The site on this target, a truncated long-chain-fatty-acid--CoA ligase from Carboxydothermus, asks a binder to cover small nonpolar patches while accommodating charges of both signs. A helix displays Tyr11 among Arg4, Glu7, Asp8 and Glu12. Nearby, a strand places Leu17 beside Asp18, and loops present Ala14, Glu15, Lys40, Lys73 and Lys78. None of the binders described here was made or assayed, and all structures and effects on binding are predictions.

Target sequence: MTPREIEDVFYEYAEVLDVAVVGINEPLATENAVAFVVLKDKAYVEKLLEFCRTKLPPRYIPKKIIPVDFIPKTKTGKVLFGELKEKAI

Starting nanobody sequence: QVQLQESGGGLVQPGGSLRLSCAASGSGGTFLMSGWYRQTPGNQRELVATIKANGATVYADSLKGRFTISRENAENTVYLQMNSLKPEDTAIYYCKYLLREPDGERNHYWGQGTQVTVSS

Here is the predicted structure of the unmutated complex.
Amino acid sequence: MTPREIEDVFYEYAEVLDVAVVGINEPLATENAVAFVVLKDKAYVEKLLEFCRTKLPPRYIPKKIIPVDFIPKTKTGKVLFGELKEKAI
Amino acid sequence: QVQLQESGGGLVQPGGSLRLSCAASGSGGTFLMSGWYRQTPGNQRELVATIKANGATVYADSLKGRFTISRENAENTVYLQMNSLKPEDTAIYYCKYLLREPDGERNHYWGQGTQVTVSS
Repeated sequence: MTPREIEDVFYEYAEVLDVAVVGINEPLATENAVAFVVLKDKAYVEKLLEFCRTKLPPRYIPKKIIPVDFIPKTKTGKVLFGELKEKAI
Repeated sequence: QVQLQESGGGLVQPGGSLRLSCAASGSGGTFLMSGWYRQTPGNQRELVATIKANGATVYADSLKGRFTISRENAENTVYLQMNSLKPEDTAIYYCKYLLREPDGERNHYWGQGTQVTVSS
């Protein structure tokens, strides 16, 4: 299961406005993933985690779900994964 | 090359209604999410409403049920029905699309904005 497939599951949750999943410190990044999410209301982080438990195998549930105000992107709209990986540490 | 065509803005009296539309063209990508944001001078864009491919919707709390987002899948068009409009709803309204492109990348697309002015 890839980080992009995990992101698609996050997008099924109504309160998710944007998401980026990054792997850290592992060759198989999806098993040690960190999710950065833009939520309509940051109070929904715990409910989002509960939603993930119903949709993802336990080993693919991100280790952290980090609520942020925005996901950094290039001028053309591509996610700046390098910046996010630094914040995941 | 996705292009967004926004329409339906304009001048309306307080208590009136408008229906905004945003049509996407030129996309080979798969629809993931769309929505509307608004911006006043000197402020950041703020959420108005979103709609997901599965039909799930979210609204900003300040709208108090006055706005309804909907999607016409066959025409790749998203609508915002705005009722009981107030002067504080005056803003530039931007539509946004999130698509999964054929290469697997997710791209965010913004419209150019449409002015909504609520004034007597």

Residues are numbered sequentially along each chain, not by an antibody scheme. All mutations were in the nanobody, and each trial was compared with the best design so far, called the reference.

## Trial 1: position 52

Lys52 in CDR2, which touched target Tyr11 and hydrogen-bonded to the backbone of Tyr11, Tyr13 and Val16, was mutated to Val. This was predicted to be helpful, and the variant became the reference. Val52 lay against target Glu12 and Ala14, and binder Leu32 gained contact with Asp8 and Tyr11. Closer nonpolar packing may have outweighed the lost hydrogen bonds.

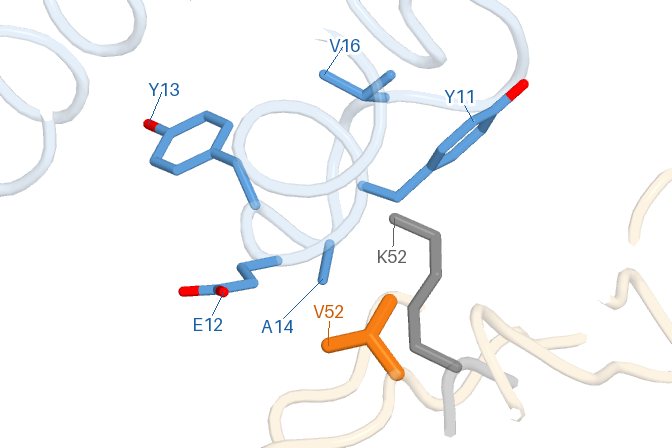
Lys52 to Val beside target Tyr11, Glu12 and Ala14, with the old side chain gray, the new one orange and target residues blue. These views use one predicted model apiece and draw its polar contacts as dashes; some don't hold up in repeat predictions, and the text doesn't count them.

## Trial 2: position 107

Asn107 in CDR3 had no persistent target contact and was changed to Leu. The prediction was that this was harmful, so it was dropped. Leu107 found no partner either, leaving the loss unexplained by contacts.

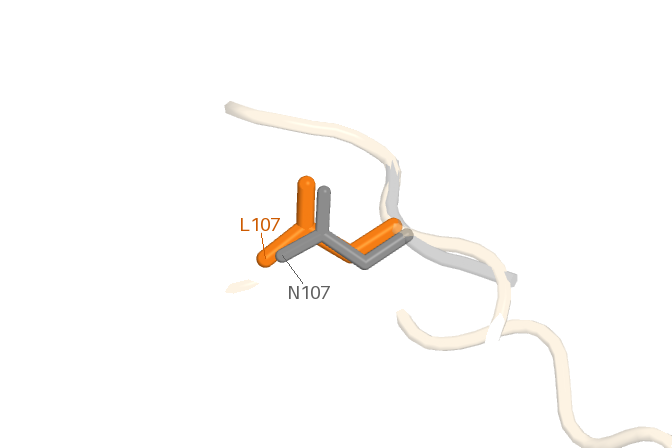
Asn107 to Leu, with no target residue near enough to draw.

## Trial 3: position 106

Arg106 to Ile replaced a CDR3 residue that formed salt bridges with target Glu7 and Asp18, hydrogen-bonded to Tyr11 and the Val19 backbone, and lay near Lys73. The mutation was predicted to be harmless but offered no gain and was not kept. Ile106 touched only Tyr11. The arginine's polar bonds may have been offset by the cost of shedding water and approaching a like charge.

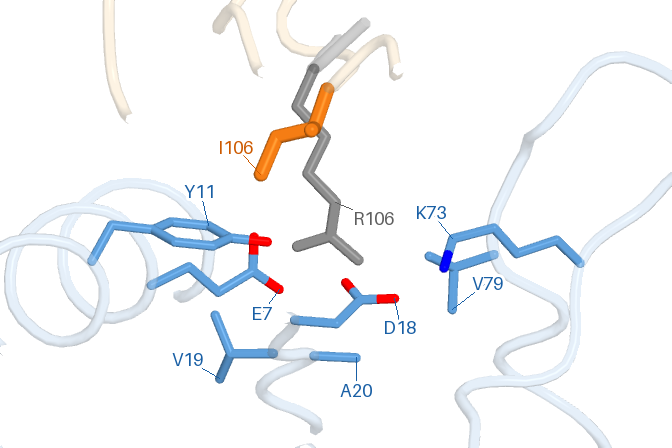
Arg106 to Ile among target Glu7, Tyr11, Asp18 and Lys73.

## Trial 4: positions 98, 100 and 104

Three CDR3 mutations were combined: Leu98 to Thr, Arg100 to Gly and Gly104 to Asn. Leu98 had rested on target Tyr11, Arg100 had paired with Glu7 and Asp8, and Gly104 had grazed Arg4. The set was predicted to be very harmful and was discarded. No reliable binding orientation emerged, plausibly because nonpolar and ionic grips on the helix were removed together.

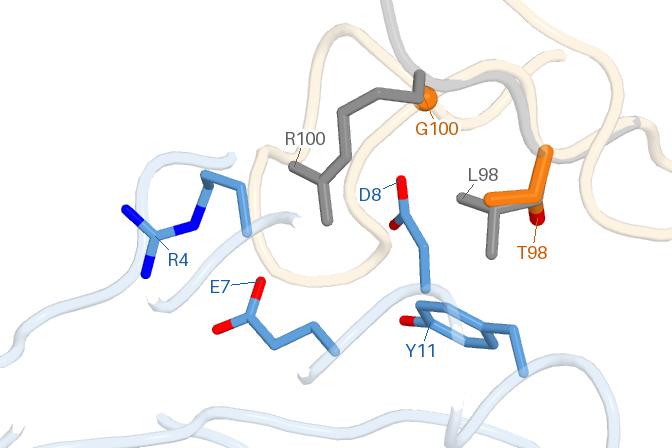
Arg100 to Gly and Leu98 to Thr, overlaid on the reference pose near target Arg4, Glu7, Asp8 and Tyr11.

## Trial 5: position 105

Glu105 in CDR3, in marginal contact with target Lys78, became Tyr. This mutation was predicted to be severely harmful, and Glu stayed. The variant could not be placed on the target with confidence. Even a loosely paired acid may matter beside this lysine, or the ring may have been too bulky.

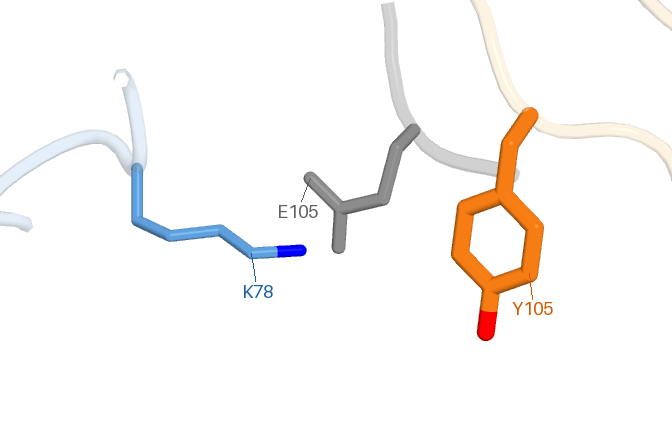
Glu105 to Tyr beside target Lys78.

## Trial 6: positions 32, 57 and 58

Leu32 to Phe in CDR1 accompanied Thr57 to Val and Val58 to Thr in CDR2. Leu32 had touched target Asp8 and Tyr11, Thr57 had brushed Ala14, and Val58 had met Ala14 and Lys40. Predicted to be very harmful, the combination was rejected. Its binding geometry was uncertain. Crowding of the helix by Phe32 was one possible cause, but no mutation was isolated.

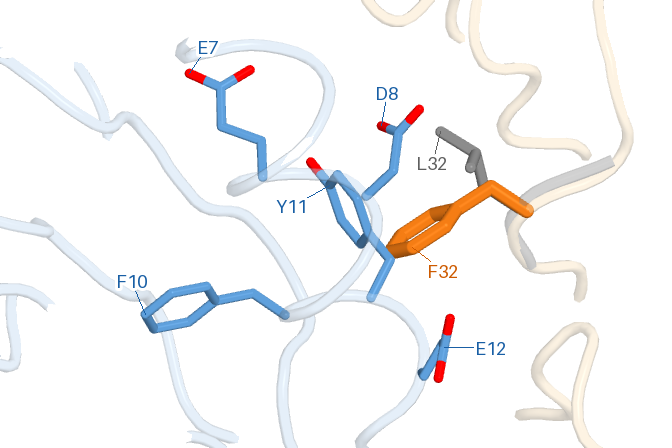
Leu32 to Phe, overlaid on the reference pose near target Asp8 and Tyr11.

## Trial 7: positions 58 and 99

Val58, lying against target Ala14 and Lys40, was mutated to Ala, and Leu99 in CDR3, which had no steady target contact, to Phe. The pair was predicted to be helpful and entered the reference. Ala58 contacted Ala14 and Glu15, while Phe99 stayed off the target. The smaller residue may have let CDR2 settle closer, although an indirect effect of Phe99 was also possible.

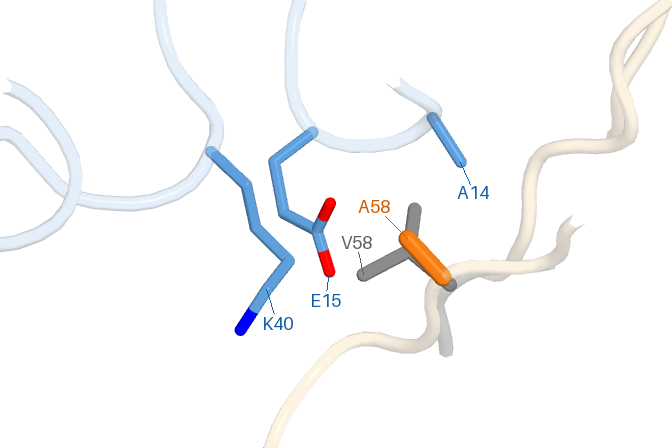
Val58 to Ala near target Ala14, Glu15 and Lys40.

## Trial 8: positions 52, 101 and 106

This trial combined Val52 to Lys, Glu101 to Asp and Arg106 to Tyr. Val52 had touched target Glu12 and Ala14, Glu101 had lacked a partner, and Arg106 had bridged Glu7 and Asp18. A strongly harmful effect was predicted, and the reference stood. Lys52 regained its backbone hydrogen bonds, and Tyr106 engaged target Arg4, Glu7, Asp8 and Tyr11. However, binder Leu32, Thr50 and Ala58 each lost a contact, suggesting that the longer or bulkier residues disturbed the fit.

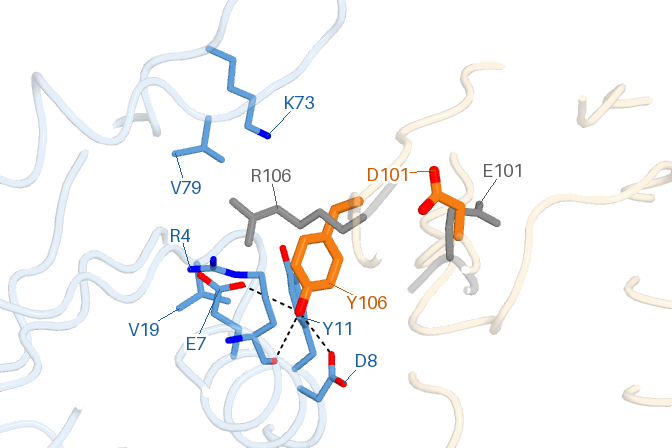
Arg106 to Tyr and Glu101 to Asp near target Arg4, Glu7, Asp8 and Tyr11.

## Trial 9: position 50

Thr50 in CDR2, hydrogen-bonded to the backbone of target Ala14, was replaced by Ile. The mutation was predicted to be highly harmful and was not retained. Ile50 reached target Leu17, but the hydrogen bond disappeared, as did the contact of binder Ala58 with Glu15. The small hydroxyl-bearing side chain probably helped seat CDR2.

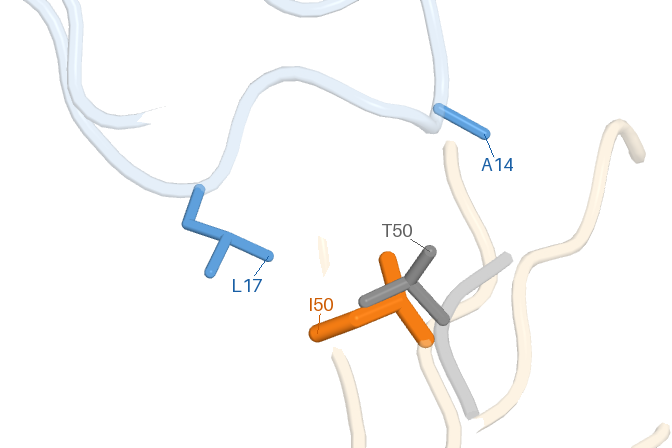
Thr50 to Ile near target Ala14 and Leu17.

## Trial 10: positions 52 and 104

Val52 to Ala trimmed the side chain facing target Glu12 and Ala14, and Gly104 to Asn added one where the binder skimmed Arg4. Together they were predicted to be helpful, and both were carried forward. Ala52 still met Glu12, binder Asn54 now rested against it too, and Asn104 lay against Arg4. Either mutation could have improved the fit along the helix.

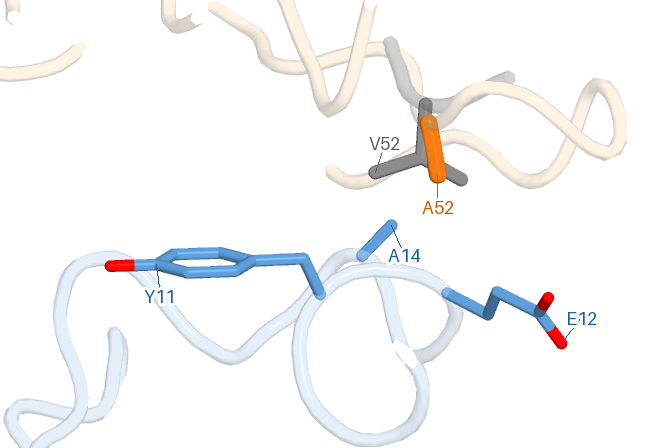
Val52 to Ala beside target Tyr11, Glu12 and Ala14.

## Trial 11: positions 105, 106 and 107

Glu105 to Asp, Arg106 to Ala and Asn107 to Leu altered adjacent CDR3 residues. Glu105 had touched target Lys78, Arg106 had bridged Glu7 and Asp18 close to Lys73, and Asn107 had been unpaired. The trio, predicted to be helpful, defined the next reference. Asp105 formed a salt bridge with Lys78, Ala106 grazed Gly77, Leu107 lay against Gly77, and binder His108 gained a hydrogen bond to Asp18. Removing the arginine may have let the loop reseat, giving Leu107 a surface it lacked in trial 2.

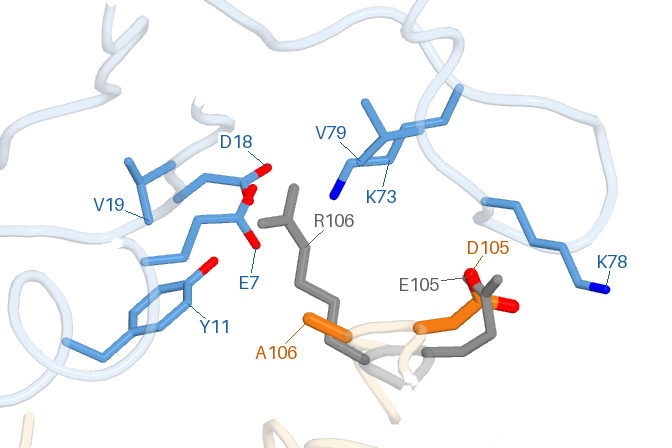
Arg106 to Ala and Glu105 to Asp near target Glu7, Asp18, Lys73 and Lys78.

## Trial 12: positions 32 and 103

Leu32, against target Asp8 and Tyr11, was mutated to Phe, and Asp103 in CDR3, at the edge of Lys78, to Ser. The result was predicted to be very harmful, and neither was kept. No dependable complex was modelled. Phe32 had also appeared in trial 6, strengthening the suspicion of crowding, though losing an acid near Lys78 could have contributed.

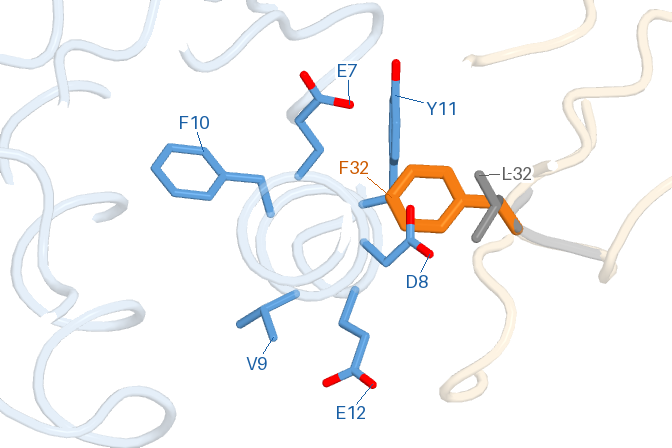
Leu32 to Phe, overlaid on the reference pose beside target Asp8, Tyr11 and Glu12.

## Trial 13: position 59

Tyr59 in CDR2, whose backbone hydrogen-bonded to target Lys40, was changed to Asp. This was predicted to be harmless, with no advantage, and Tyr remained. Asp59 kept the bond, as expected for an interaction made by the main chain.

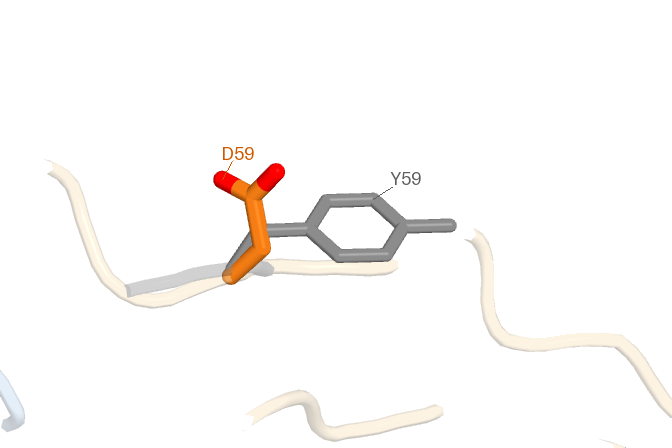
Tyr59 to Asp, with no target residue close enough to show.

## Trial 14: position 52

Ala52, touching target Glu12, was returned to Lys. The reversion was predicted to be harmless but no better, so Ala stayed. Lys52 again bonded to the backbone of target Tyr11, Tyr13 and Val16, while binder Thr50 lost its bond to Ala14 and Ala58 its contact with Glu15. These arrangements apparently balanced here, unlike the exchange in trial 1, so the preference at this position seemed to depend on context.

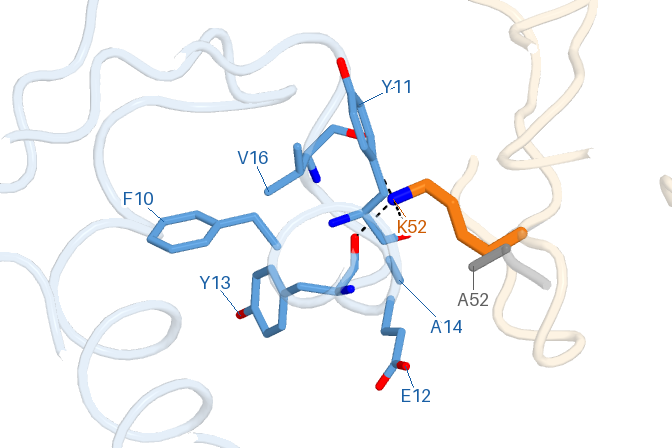
Ala52 to Lys near target Tyr11, Glu12, Tyr13 and Val16.

## Trial 15: positions 54 and 56

Asn54 to Arg and Ala56 to Trp enlarged two CDR2 residues. Asn54 had hydrogen-bonded to the backbone of target Glu12, and Ala56 had lightly touched Glu12 and Ala14. The pair was predicted to be harmful and was set aside. Arg54 formed a salt bridge with Glu12, and Trp56 reached target Tyr13, Ala14, Glu15 and Phe51. These additions may not have repaid the lost backbone bond or the cost of ordering large side chains.

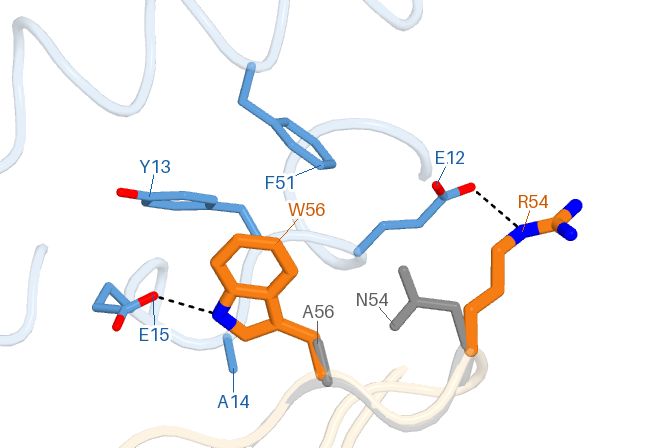
Ala56 to Trp and Asn54 to Arg near target Glu12, Tyr13, Glu15 and Phe51.

## Trial 16: position 56

Ala56, on the fringe of target Glu12 and Ala14, became Thr. An essentially neutral, harmless effect was predicted, and the reference was unchanged. Thr56 hydrogen-bonded to the Glu12 backbone, perhaps merely replacing a bond to water.

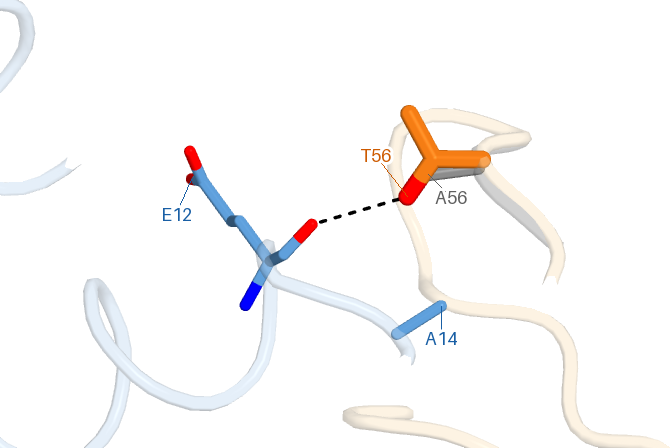
Ala56 to Thr beside target Glu12 and Ala14.

## Trial 17: positions 50 and 108

Thr50 to Phe was combined with His108 to Tyr in CDR3. Thr50 had hydrogen-bonded to the backbone of target Ala14, and His108 to Asp18 and Lys73. The prediction was severely harmful, and both were dropped. The variant had no well-defined placement. Given trial 9, losing Thr50 may have sufficed, so the role of His108 remained unresolved.

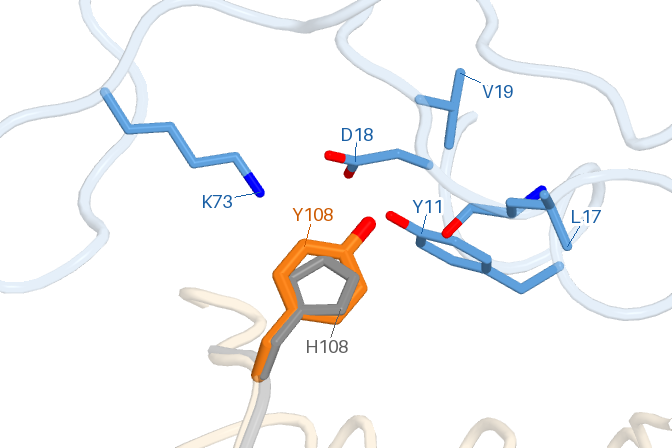
His108 to Tyr, overlaid on the reference pose near target Asp18 and Lys73.

## Trial 18: positions 106 and 107

Ala106 was mutated to Ile and Leu107 to Phe, where the first had brushed target Gly77 and the second rested on it. This was predicted to be very harmful and was rejected. Ile106 touched Tyr11, Phe107 only skimmed Thr76, and binder Asp105 lost its packing against Lys78. Because Ile106 was tolerated in trial 3, Phe107 or the combined bulk more likely displaced the loop.

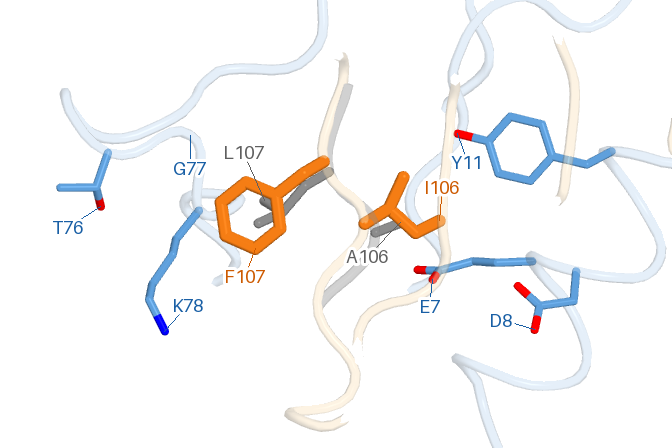
Ala106 to Ile and Leu107 to Phe near target Tyr11, Thr76, Gly77 and Lys78.

## The resulting design

The best design was the reference from trial 11, which was predicted to bind far better than the start and had a confidently modelled interface. Its mutations were Lys52 to Ala, Val58 to Ala, Leu99 to Phe, Gly104 to Asn, Glu105 to Asp, Arg106 to Ala and Asn107 to Leu.

Final nanobody sequence: QVQLQESGGGLVQPGGSLRLSCAASGSGGTFLMSGWYRQTPGNQRELVATIAANGATAYADSLKGRFTISRENAENTVYLQMNSLKPEDTAIYYCKYLFREPDNDALHYWGQGTQVTVSS

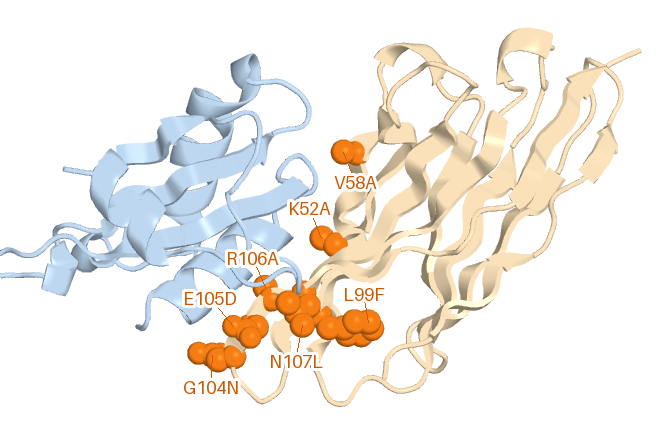
The final complex, with the target pale blue, the binder pale orange and side chains that differ from the start as orange spheres.

## What the target wants from a binder

The predictions favored medium-sized nonpolar side chains around target Tyr11, supplied by binder Leu32, Met33 and Leu98, with framework Leu47 covering Leu17. Around target Glu12 to Glu15, they favored compact CDR2 residues: a hydroxyl at position 50 and an amide at 54 for the exposed backbone, and Ala at 58. Position 52 accepted Ala or Lys in the final setting.

The favored design matched charges locally, with binder Arg100 facing target Glu7 and Asp8, Asp61 facing Lys40, and Asp105 facing Lys78. Binder His108 linked Asp18 and Lys73, and Leu107 suited Gly77 when accompanied by Asp105 and Ala106.

The predictions argued against replacing Thr50 with a larger nonpolar residue or Glu105 with an aromatic one. Less directly, since other mutations came with them, they disfavored removing Arg100 and adding aromatic bulk at binder positions 32, 56, 106 or 107. Extra contacts were not worth pursuing where they cost the binder its existing fit.